# A nanobody against a mycobacterial MxaD family protein

An arginine sits on a loop of this MxaD family protein from Mycobacteriaceae, just ahead of a pair of leucines and a largely nonpolar helix. That stretch and a nearby loop form the site for a 125-residue nanobody (VHH). Every statement about binding here is drawn from computed structures, and neither structures nor outcomes have been measured.

Target sequence: MADVSRSRRIAAGPEAIWAVLADFGSLSRWADGVDHSCLLNAEKAGRGVGLARRVQADRDAIVETITVFDAPRHLAYEIEGLPRGFAVTNRWDLRPDRDDTTTVTLTSTVTTHRRLLRSVAERALAALMARRSDALLHSLDRALGGQP

Starting nanobody: EVQLVESGGGLVQPGGSLRLSCAASGFTFSNYFMSWVRQAPGKGLEWVATISADGSETYYVDSVKGRFTISRDNAKKSLYLQMNSLRAEDTAVYYCARFDFFTDSGDDWDRFAHRGQGTLVTVSS

Predicted structure:
């Protein structure tokens, strides 16, 4: 198992940031590199745990299903549709700071049940996830009026 | 077309040292973990060492820890293996390989499908 975290301080309160993240089907409206996104079970919109989205980036399509929905602090989801043998979860944590800012941390947890070089394969995918997490945090900051 | 070209092999006495080099082209070198794998005469592939894309993490098979050092220079698109305190059992063809964590097959050795032609290291008296 490999965990990787990235953080960004965003000049907004946690409720404003949460409103962007919790609008789960609208990822493609703010996240650079996401071509399309939509809810798979729209009847659960606003309900939290079990809400799922389809995310399309280039040729890849994944499904993300909420597992933690603790507004306005913690959002987690499982990522499905990855090539065989990998499981990834993402967790967002919003920690309010002084000055009406929030430290936003995105943690990816990578596991594989393949045996040869398990830890290396997990670290390699975690490094890719870290780059994607930086891009997501940057896009989120821009969506809330931050720097480009 | 991924291209990997190993060099630096040769004949060395036990206890000696060699430095292997690998020149990479045809892919974005700095995005990939890179590995050394080896094949002794009459044996299958053996993983030797892996280095992370930015060079911050290194991994070794137990038999080479403390003797071998993997390194990379992303600006030169080059991978290296410093081999010290060489032993007869280190005799093998050494391959520079791109580490592919996604594969289409159930064979984990497909992670090293992108590798060069190898460089022969012979450790003998």
């Amino acid at each position: 198992m490999a965990d990787v975290s990235r953080s960004r301080r965003i000049a907004a309160g946690p409720e404003a940031i949460w409103a962007v993240l919790a609008d789960f089907g609208s990822l493609s409206r703010w996240a650079d590199g996401v071509d399309h996104s939509c809810l798979l079970n729209a009847e659960k919109a606003g309900r939290g745990v079990g809400l799922a989205r389809r995310v399309q980036a280039d040729r890849d399509a994944i499904v993300e299903t909420i597992t933690v929905f603790d507004a306005p602090r913690h959002l987690a989801y499982e990522i499905e549709g990855l090539p065989r043998g990998f499981a990834v979860t993402n967790r967002w944590d919003l920690r309010p700071d002084r000055d009406d800012t929030t430290t936003v941390t995105l943690t990816s947890t990578v596991t594989t049940h393949r045996r040869l070089l398990r830890s290396v394969a997990e670290r390699a995918l975690a490094a890719l996830m870290a780059r994607r997490s930086d891009a997501l945090l940057h896009s989120l900051d821009r969506a809330l009026g931050g720097q480009p | 077309e991924v291209q990997l070209v190993e060099s630096g092999g040769g004949l060395v006495q036990p206890g000696g040292s060699l430095r292997l080099s690998c020149a990479a082209s045809g892919f974005t070198f700095s995005n990939y973990f890179m590995s050394w794998v080896r094949q002794a005469p009459g044996k299958g592939l053996e993983w030797v060492a892996t280095i992370s894309a930015d060079g911050s993490e290194t991994y070794y098979v137990d038999s080479v820890k403390g003797r071998f050092t993997i390194s990379r220079d992303n600006a030169k698109k080059s991978l290296y293996l410093q081999m010290n305190s060489l032993r007869a059992e280190d005799t093998a063809v050494y391959y520079c390989a791109r580490f592919d964590f996604f594969t289409d097959s159930g064979d984990d050795w497909d992670r090293f499908a992108h590798r060069g032609q190898g460089t022969l290291v012979t450790v003998s008296s």

Residues are numbered sequentially along each chain, not by an antibody scheme. Each design is made from, and compared with, the current lead, which is at first the starting nanobody.

## CDR3 and the target's loops

Change: p.Thr103Glu, in CDR3. Predicted effect on the binder's hold on the target: neither tighter nor looser. Threonine only grazes target Arg114, and glutamate brushes Arg84 and Arg114 without forming a salt bridge. Binder Phe102 also loses its contact with target Phe86. The edit is not kept.

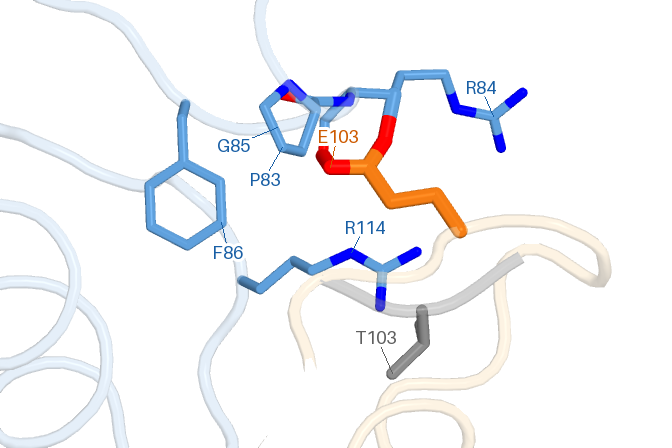
Close-up of p.Thr103Glu near target Arg84, Phe86 and Arg114, with the old side chain gray, the new one orange and target residues blue. Here and below, any dashes link polar atoms that lie close in one sampled model; the description keeps to bonds found in a majority of the models.

Note: p.Gly106Pro, also in CDR3, is expected to leave the complex about as strong as before. The glycine backbone hydrogen-bonds to target Arg114. Proline would restrict that backbone, but the variant cannot be placed reliably, so the bond's fate is unknown. Glycine stays.

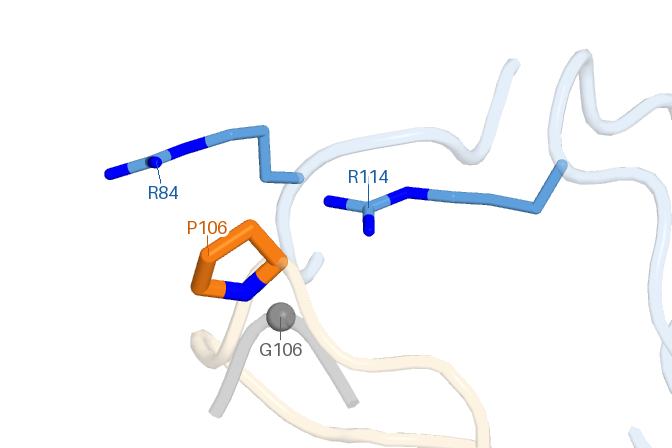
The p.Gly106Pro edit beside target Arg84 and Arg114.

For the design combining p.Thr103Arg and p.Trp109Val in CDR3, predicted affinity declines. In the current lead, Thr103 lies near target Arg114 and Trp109 rests against target Leu116. The variant's geometry is uncertain. Charge repulsion at 103 or reduced nonpolar cover at 109 could be responsible, and both edits are dropped.

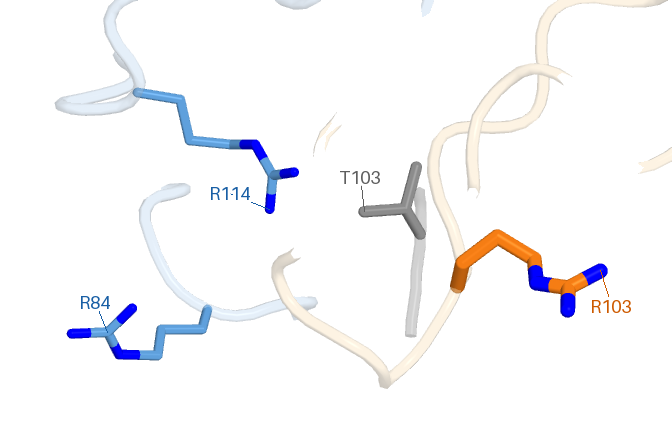
The p.Thr103Arg edit with target Arg84 and Arg114.

## CDR1 and CDR2 along the helix

Change: p.Phe33Asp, in CDR1. Modelled effect on the binder's hold: looser. Phe33 lies across Val120, Arg123 and Ala124 of the target helix. Aspartate yields no dependable pose, and the likely cost is trading a broad ring for a small charged group against a mostly nonpolar surface.

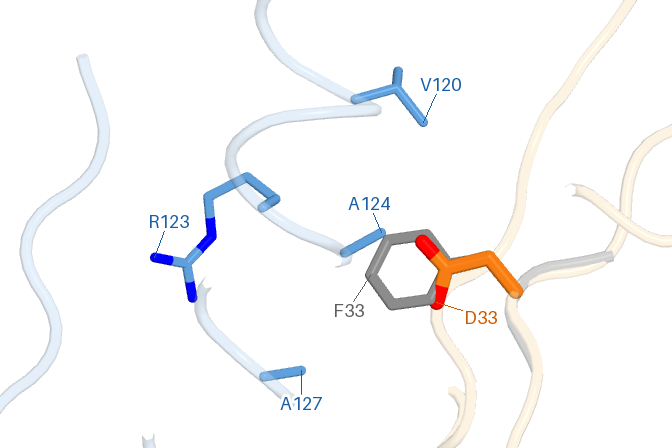
The p.Phe33Asp variant laid onto the current lead's pose, by target Val120, Arg123, Ala124 and Ala127.

Note: p.Phe33Thr is expected to weaken the complex. This variant also lacks a clear placement. Threonine is uncharged, so charge alone cannot account for both results at this position. The shared loss of the ring's packing is the simpler inference, and Phe33 stays.

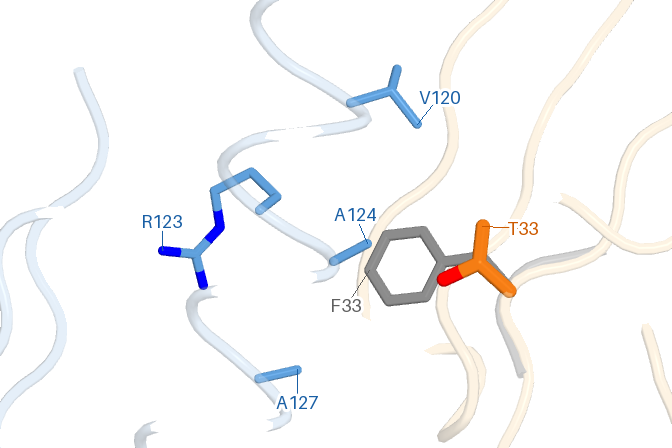
The p.Phe33Thr variant laid onto the current lead's pose, by target Val120, Arg123, Ala124 and Ala127.

For the design with p.Thr50Ile in CDR2 and p.Asp104Tyr in CDR3, computed affinity holds steady. Thr50 touches target Val120, and the Asp104 backbone hydrogen-bonds to target Arg84. The new contacts are unresolved, so the edits may each be neutral or may offset one another. The current lead is unchanged.

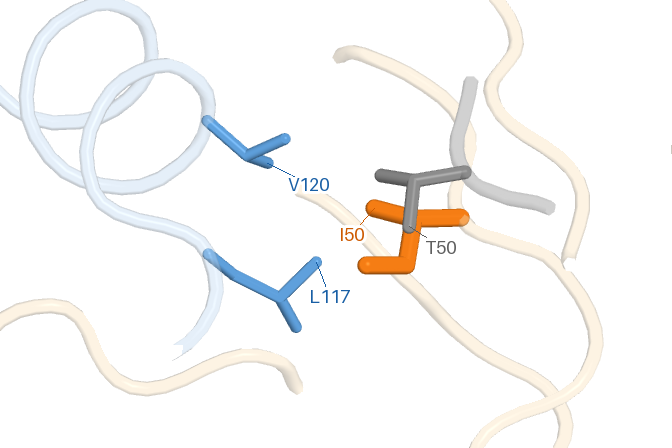
The p.Thr50Ile edit facing target Leu117 and Val120.

Change: p.Glu57Asp in CDR2, with p.Trp109Leu in CDR3. Predicted effect on the hold: looser. Glu57 forms a salt bridge with target Arg123, while Trp109 covers target Leu116. Each replacement keeps the general chemistry but has less reach, and neither can be located with confidence. Both designs that shrink Trp109 fare worse, which casts suspicion on that change without isolating it. Neither edit is kept.

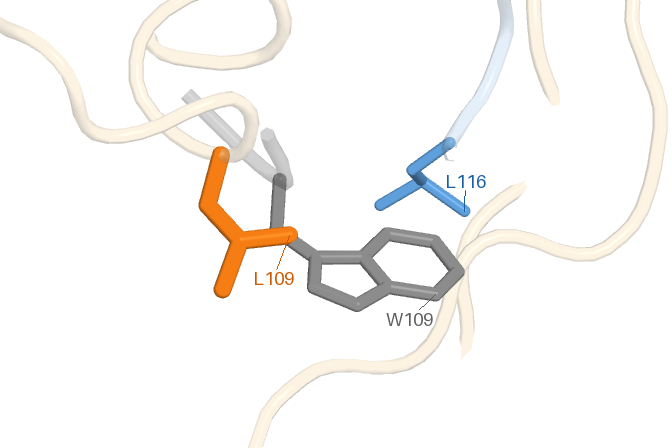
The p.Trp109Leu edit next to target Leu116.

Note: p.Glu57Trp is expected to leave the strength of the complex essentially unchanged. Tryptophan cannot form the salt bridge to target Arg123, and its own position is uncertain. The bridge may contribute little, as is common for exposed ion pairs, or the ring may compensate. Glu57 stays.

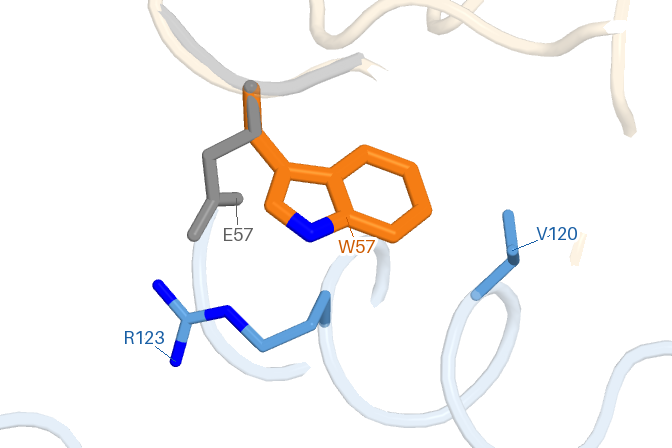
The p.Glu57Trp variant laid onto the current lead's pose, near target Val120 and Arg123.

## The base and middle of CDR3

For the p.Phe99Val variant, predicted affinity holds steady. Phe99, at the start of CDR3, contacts target Leu117, Val120, Ala121 and Ala124, whereas valine makes no lasting contact.

Other binder residues adjust. Tyr59 gains a hydrogen bond to target Arg123, the Asp107 backbone gains one to Arg114, and Phe101 picks up Val120 while losing Leu125. Binder Phe33 loses Ala124. The gains may balance the losses, suggesting that a well-packed residue can still be replaceable. The current lead keeps Phe99.

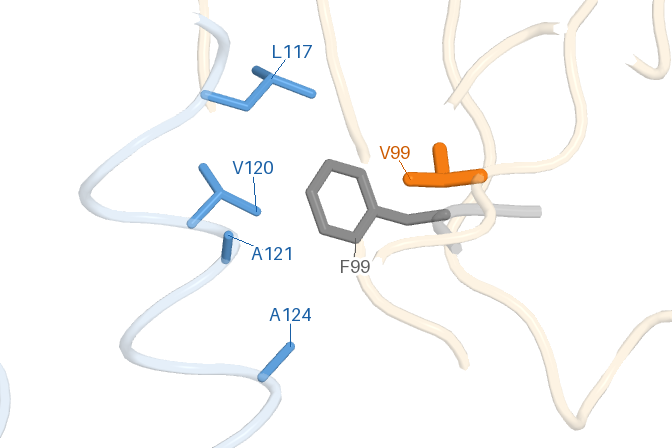
The p.Phe99Val edit over target Leu117, Val120, Ala121 and Ala124.

Change: p.Thr103Asp. Computed effect on the hold: neither tighter nor looser. Aspartate turns a glancing contact with target Arg114 into a salt bridge, and binder Tyr59 gains a hydrogen bond to Arg123. However, binder Phe102 leaves target Pro83 and Phe86, with Phe101 taking over only Pro83. The lost packing may cancel the polar gains, and the edit is not kept.

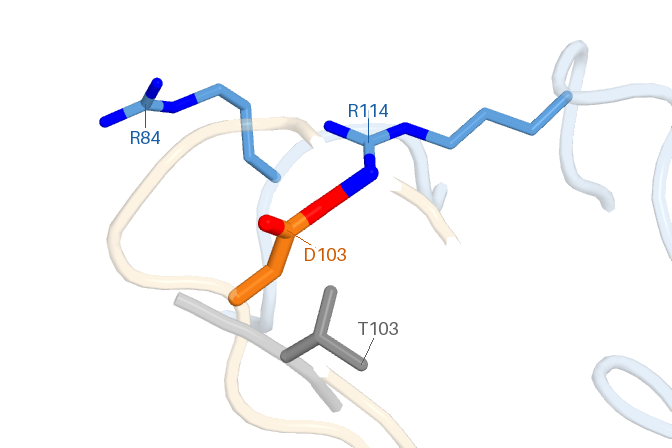
The p.Thr103Asp edit with target Arg84 and Arg114.

Note: p.Phe112Leu, near the end of CDR3, is expected to weaken the complex. Phe112 sits against target Leu117, as does the binder's framework residue Trp47. The variant has no trustworthy pose, but the result suggests that a smaller nonpolar side chain is not enough here.

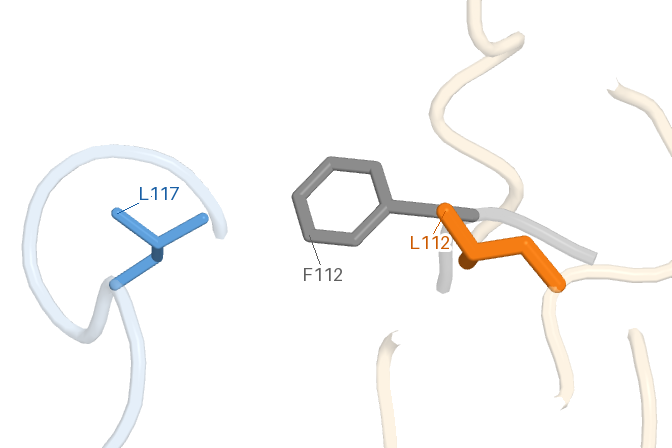
The p.Phe112Leu variant laid onto the current lead's pose, beside target Leu117.

For the p.Phe112Tyr variant, modelled affinity declines. Tyrosine retains the ring that meets target Leu117 and adds a hydroxyl, which may crowd the site or be buried without a partner. Its placement is unclear, but both results at 112 point to a close fit for phenylalanine, which stays.

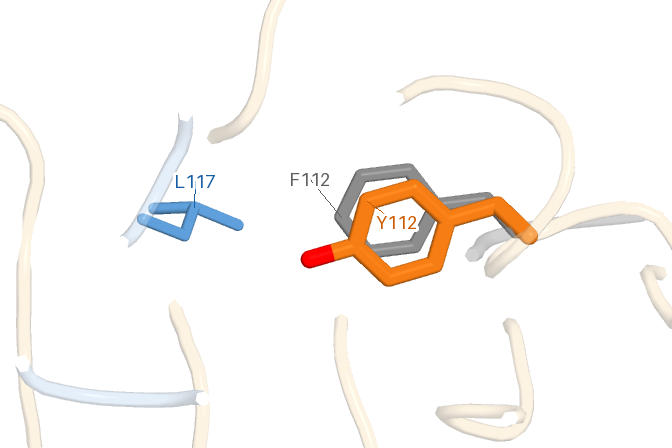
The p.Phe112Tyr variant laid onto the current lead's pose, beside target Leu117.

## The helix face and its flanking arginines

Change: p.Ala53Asp, in CDR2. Predicted effect on the hold: tighter. Alanine has no persistent contact with the target, while aspartate forms a salt bridge with Arg131, farther along the target helix. Unlike the bridge from position 103, this one comes with no apparent loss of packing, which may explain the difference. This design becomes the current lead.

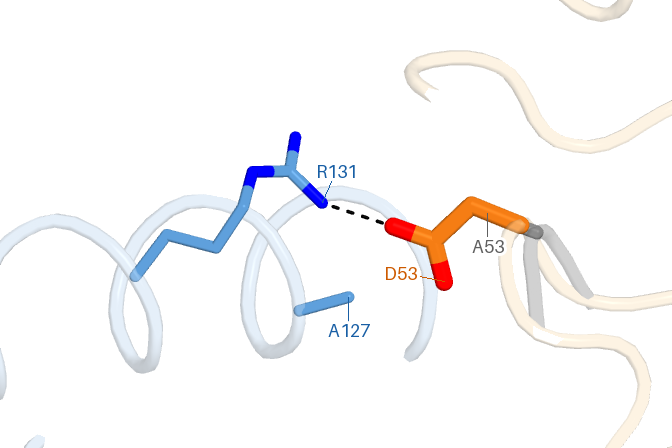
The p.Ala53Asp edit near target Ala127 and Arg131.

Note: p.Arg111Trp, in CDR3, is expected to strengthen the complex. Binder Arg111 holds a positive charge close to target Arg114. Tryptophan instead lies against Arg114 and Ala121, so the benefit plausibly combines relief of repulsion with new packing. The current lead now carries Asp53 and Trp111.

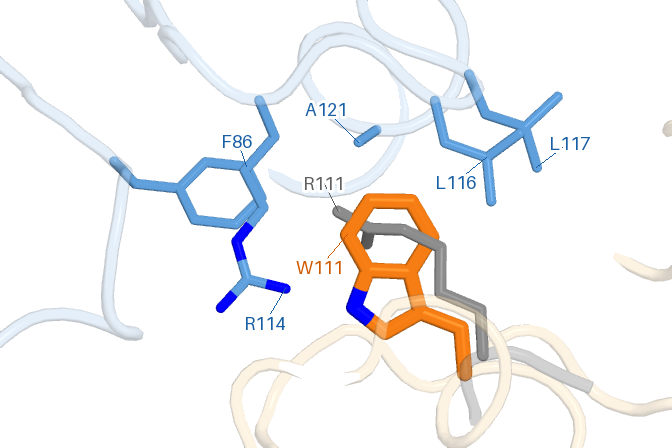
The p.Arg111Trp edit among target Phe86, Arg114, Leu116, Leu117 and Ala121.

For the p.Phe99Arg variant, predicted affinity declines sharply. In the current lead, Phe99 covers target Val120, Ala121 and Ala124, and the arginine variant finds no reliable pose. Valine is tolerated here, albeit in the starting design, so losing the ring is probably not the main cause. Burying a long, charged side chain against a nonpolar helix is the likelier problem. Phe99 stays.

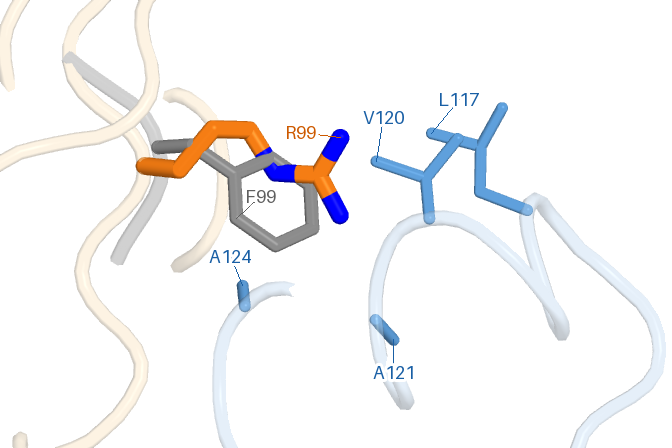
The p.Phe99Arg variant laid onto the current lead's pose, over target Leu117, Val120, Ala121 and Ala124.

Change: p.Asn31Val in CDR1, with p.Thr50Ile in CDR2. Modelled effect on the hold: tighter. Val31 keeps the packing and backbone hydrogen bond that asparagine makes with target Arg131. Ile50 retains target Val120 and also reaches Leu117, both good partners for a nonpolar side chain. Binder Asp108 gains a hydrogen bond to the backbone of target Arg115.

The added packing is a plausible cause, but p.Thr50Ile brings no net gain in its earlier pairing with p.Asp104Tyr and is never tested alone. Credit goes to the pair, and both edits are carried forward.

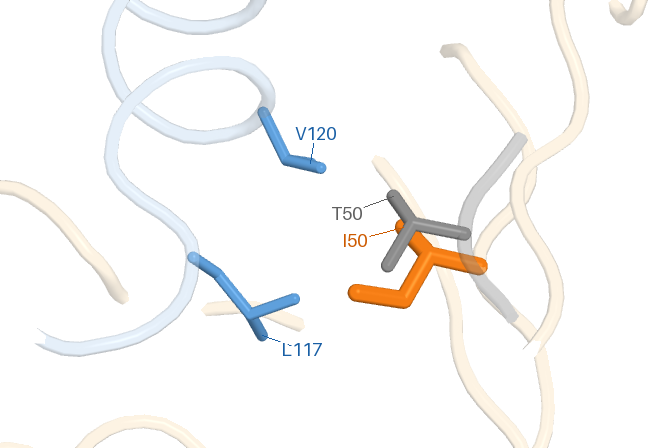
The p.Thr50Ile edit against target Leu117 and Val120.

## The whole interface

The best design carries p.Asn31Val, p.Thr50Ile, p.Ala53Asp and p.Arg111Trp. It is predicted to bind far better than the start, with moderate confidence in the modelled interface.

Final sequence: EVQLVESGGGLVQPGGSLRLSCAASGFTFSVYFMSWVRQAPGKGLEWVAIISDDGSETYYVDSVKGRFTISRDNAKKSLYLQMNSLRAEDTAVYYCARFDFFTDSGDDWDWFAHRGQGTLVTVSS

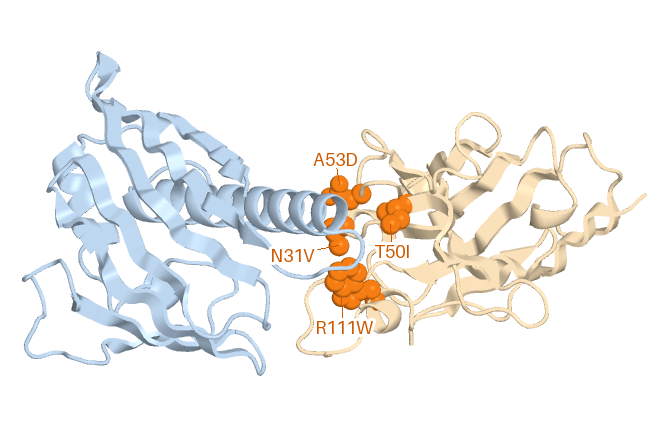
The final complex, with the target pale blue, the binder pale orange and side chains that differ from the start as orange spheres.

The predictions favor nonpolar cover over target Leu117 and the adjoining helix face. On the binder, that means phenylalanine at 33 and 112, a nonpolar residue at 99, and Ile50 paired with Val31. Phe101 and Phe102 extend this cover toward target Phe86 and Leu125, though neither is varied. Trp109, over target Leu116, is best retained on the evidence of paired edits.

Around that core, the predictions favor complementing the target's arginines, with aspartate at 53 for Arg131 and tryptophan at 111 beside Arg114, which also pairs with binder Asp108. A salt bridge is no guarantee of a gain, since adding one at 103 or removing one at 57 makes little computed difference. The changes to avoid are small polar residues at 33, leucine or tyrosine at 112, arginine at 111 and, above all, arginine at 99.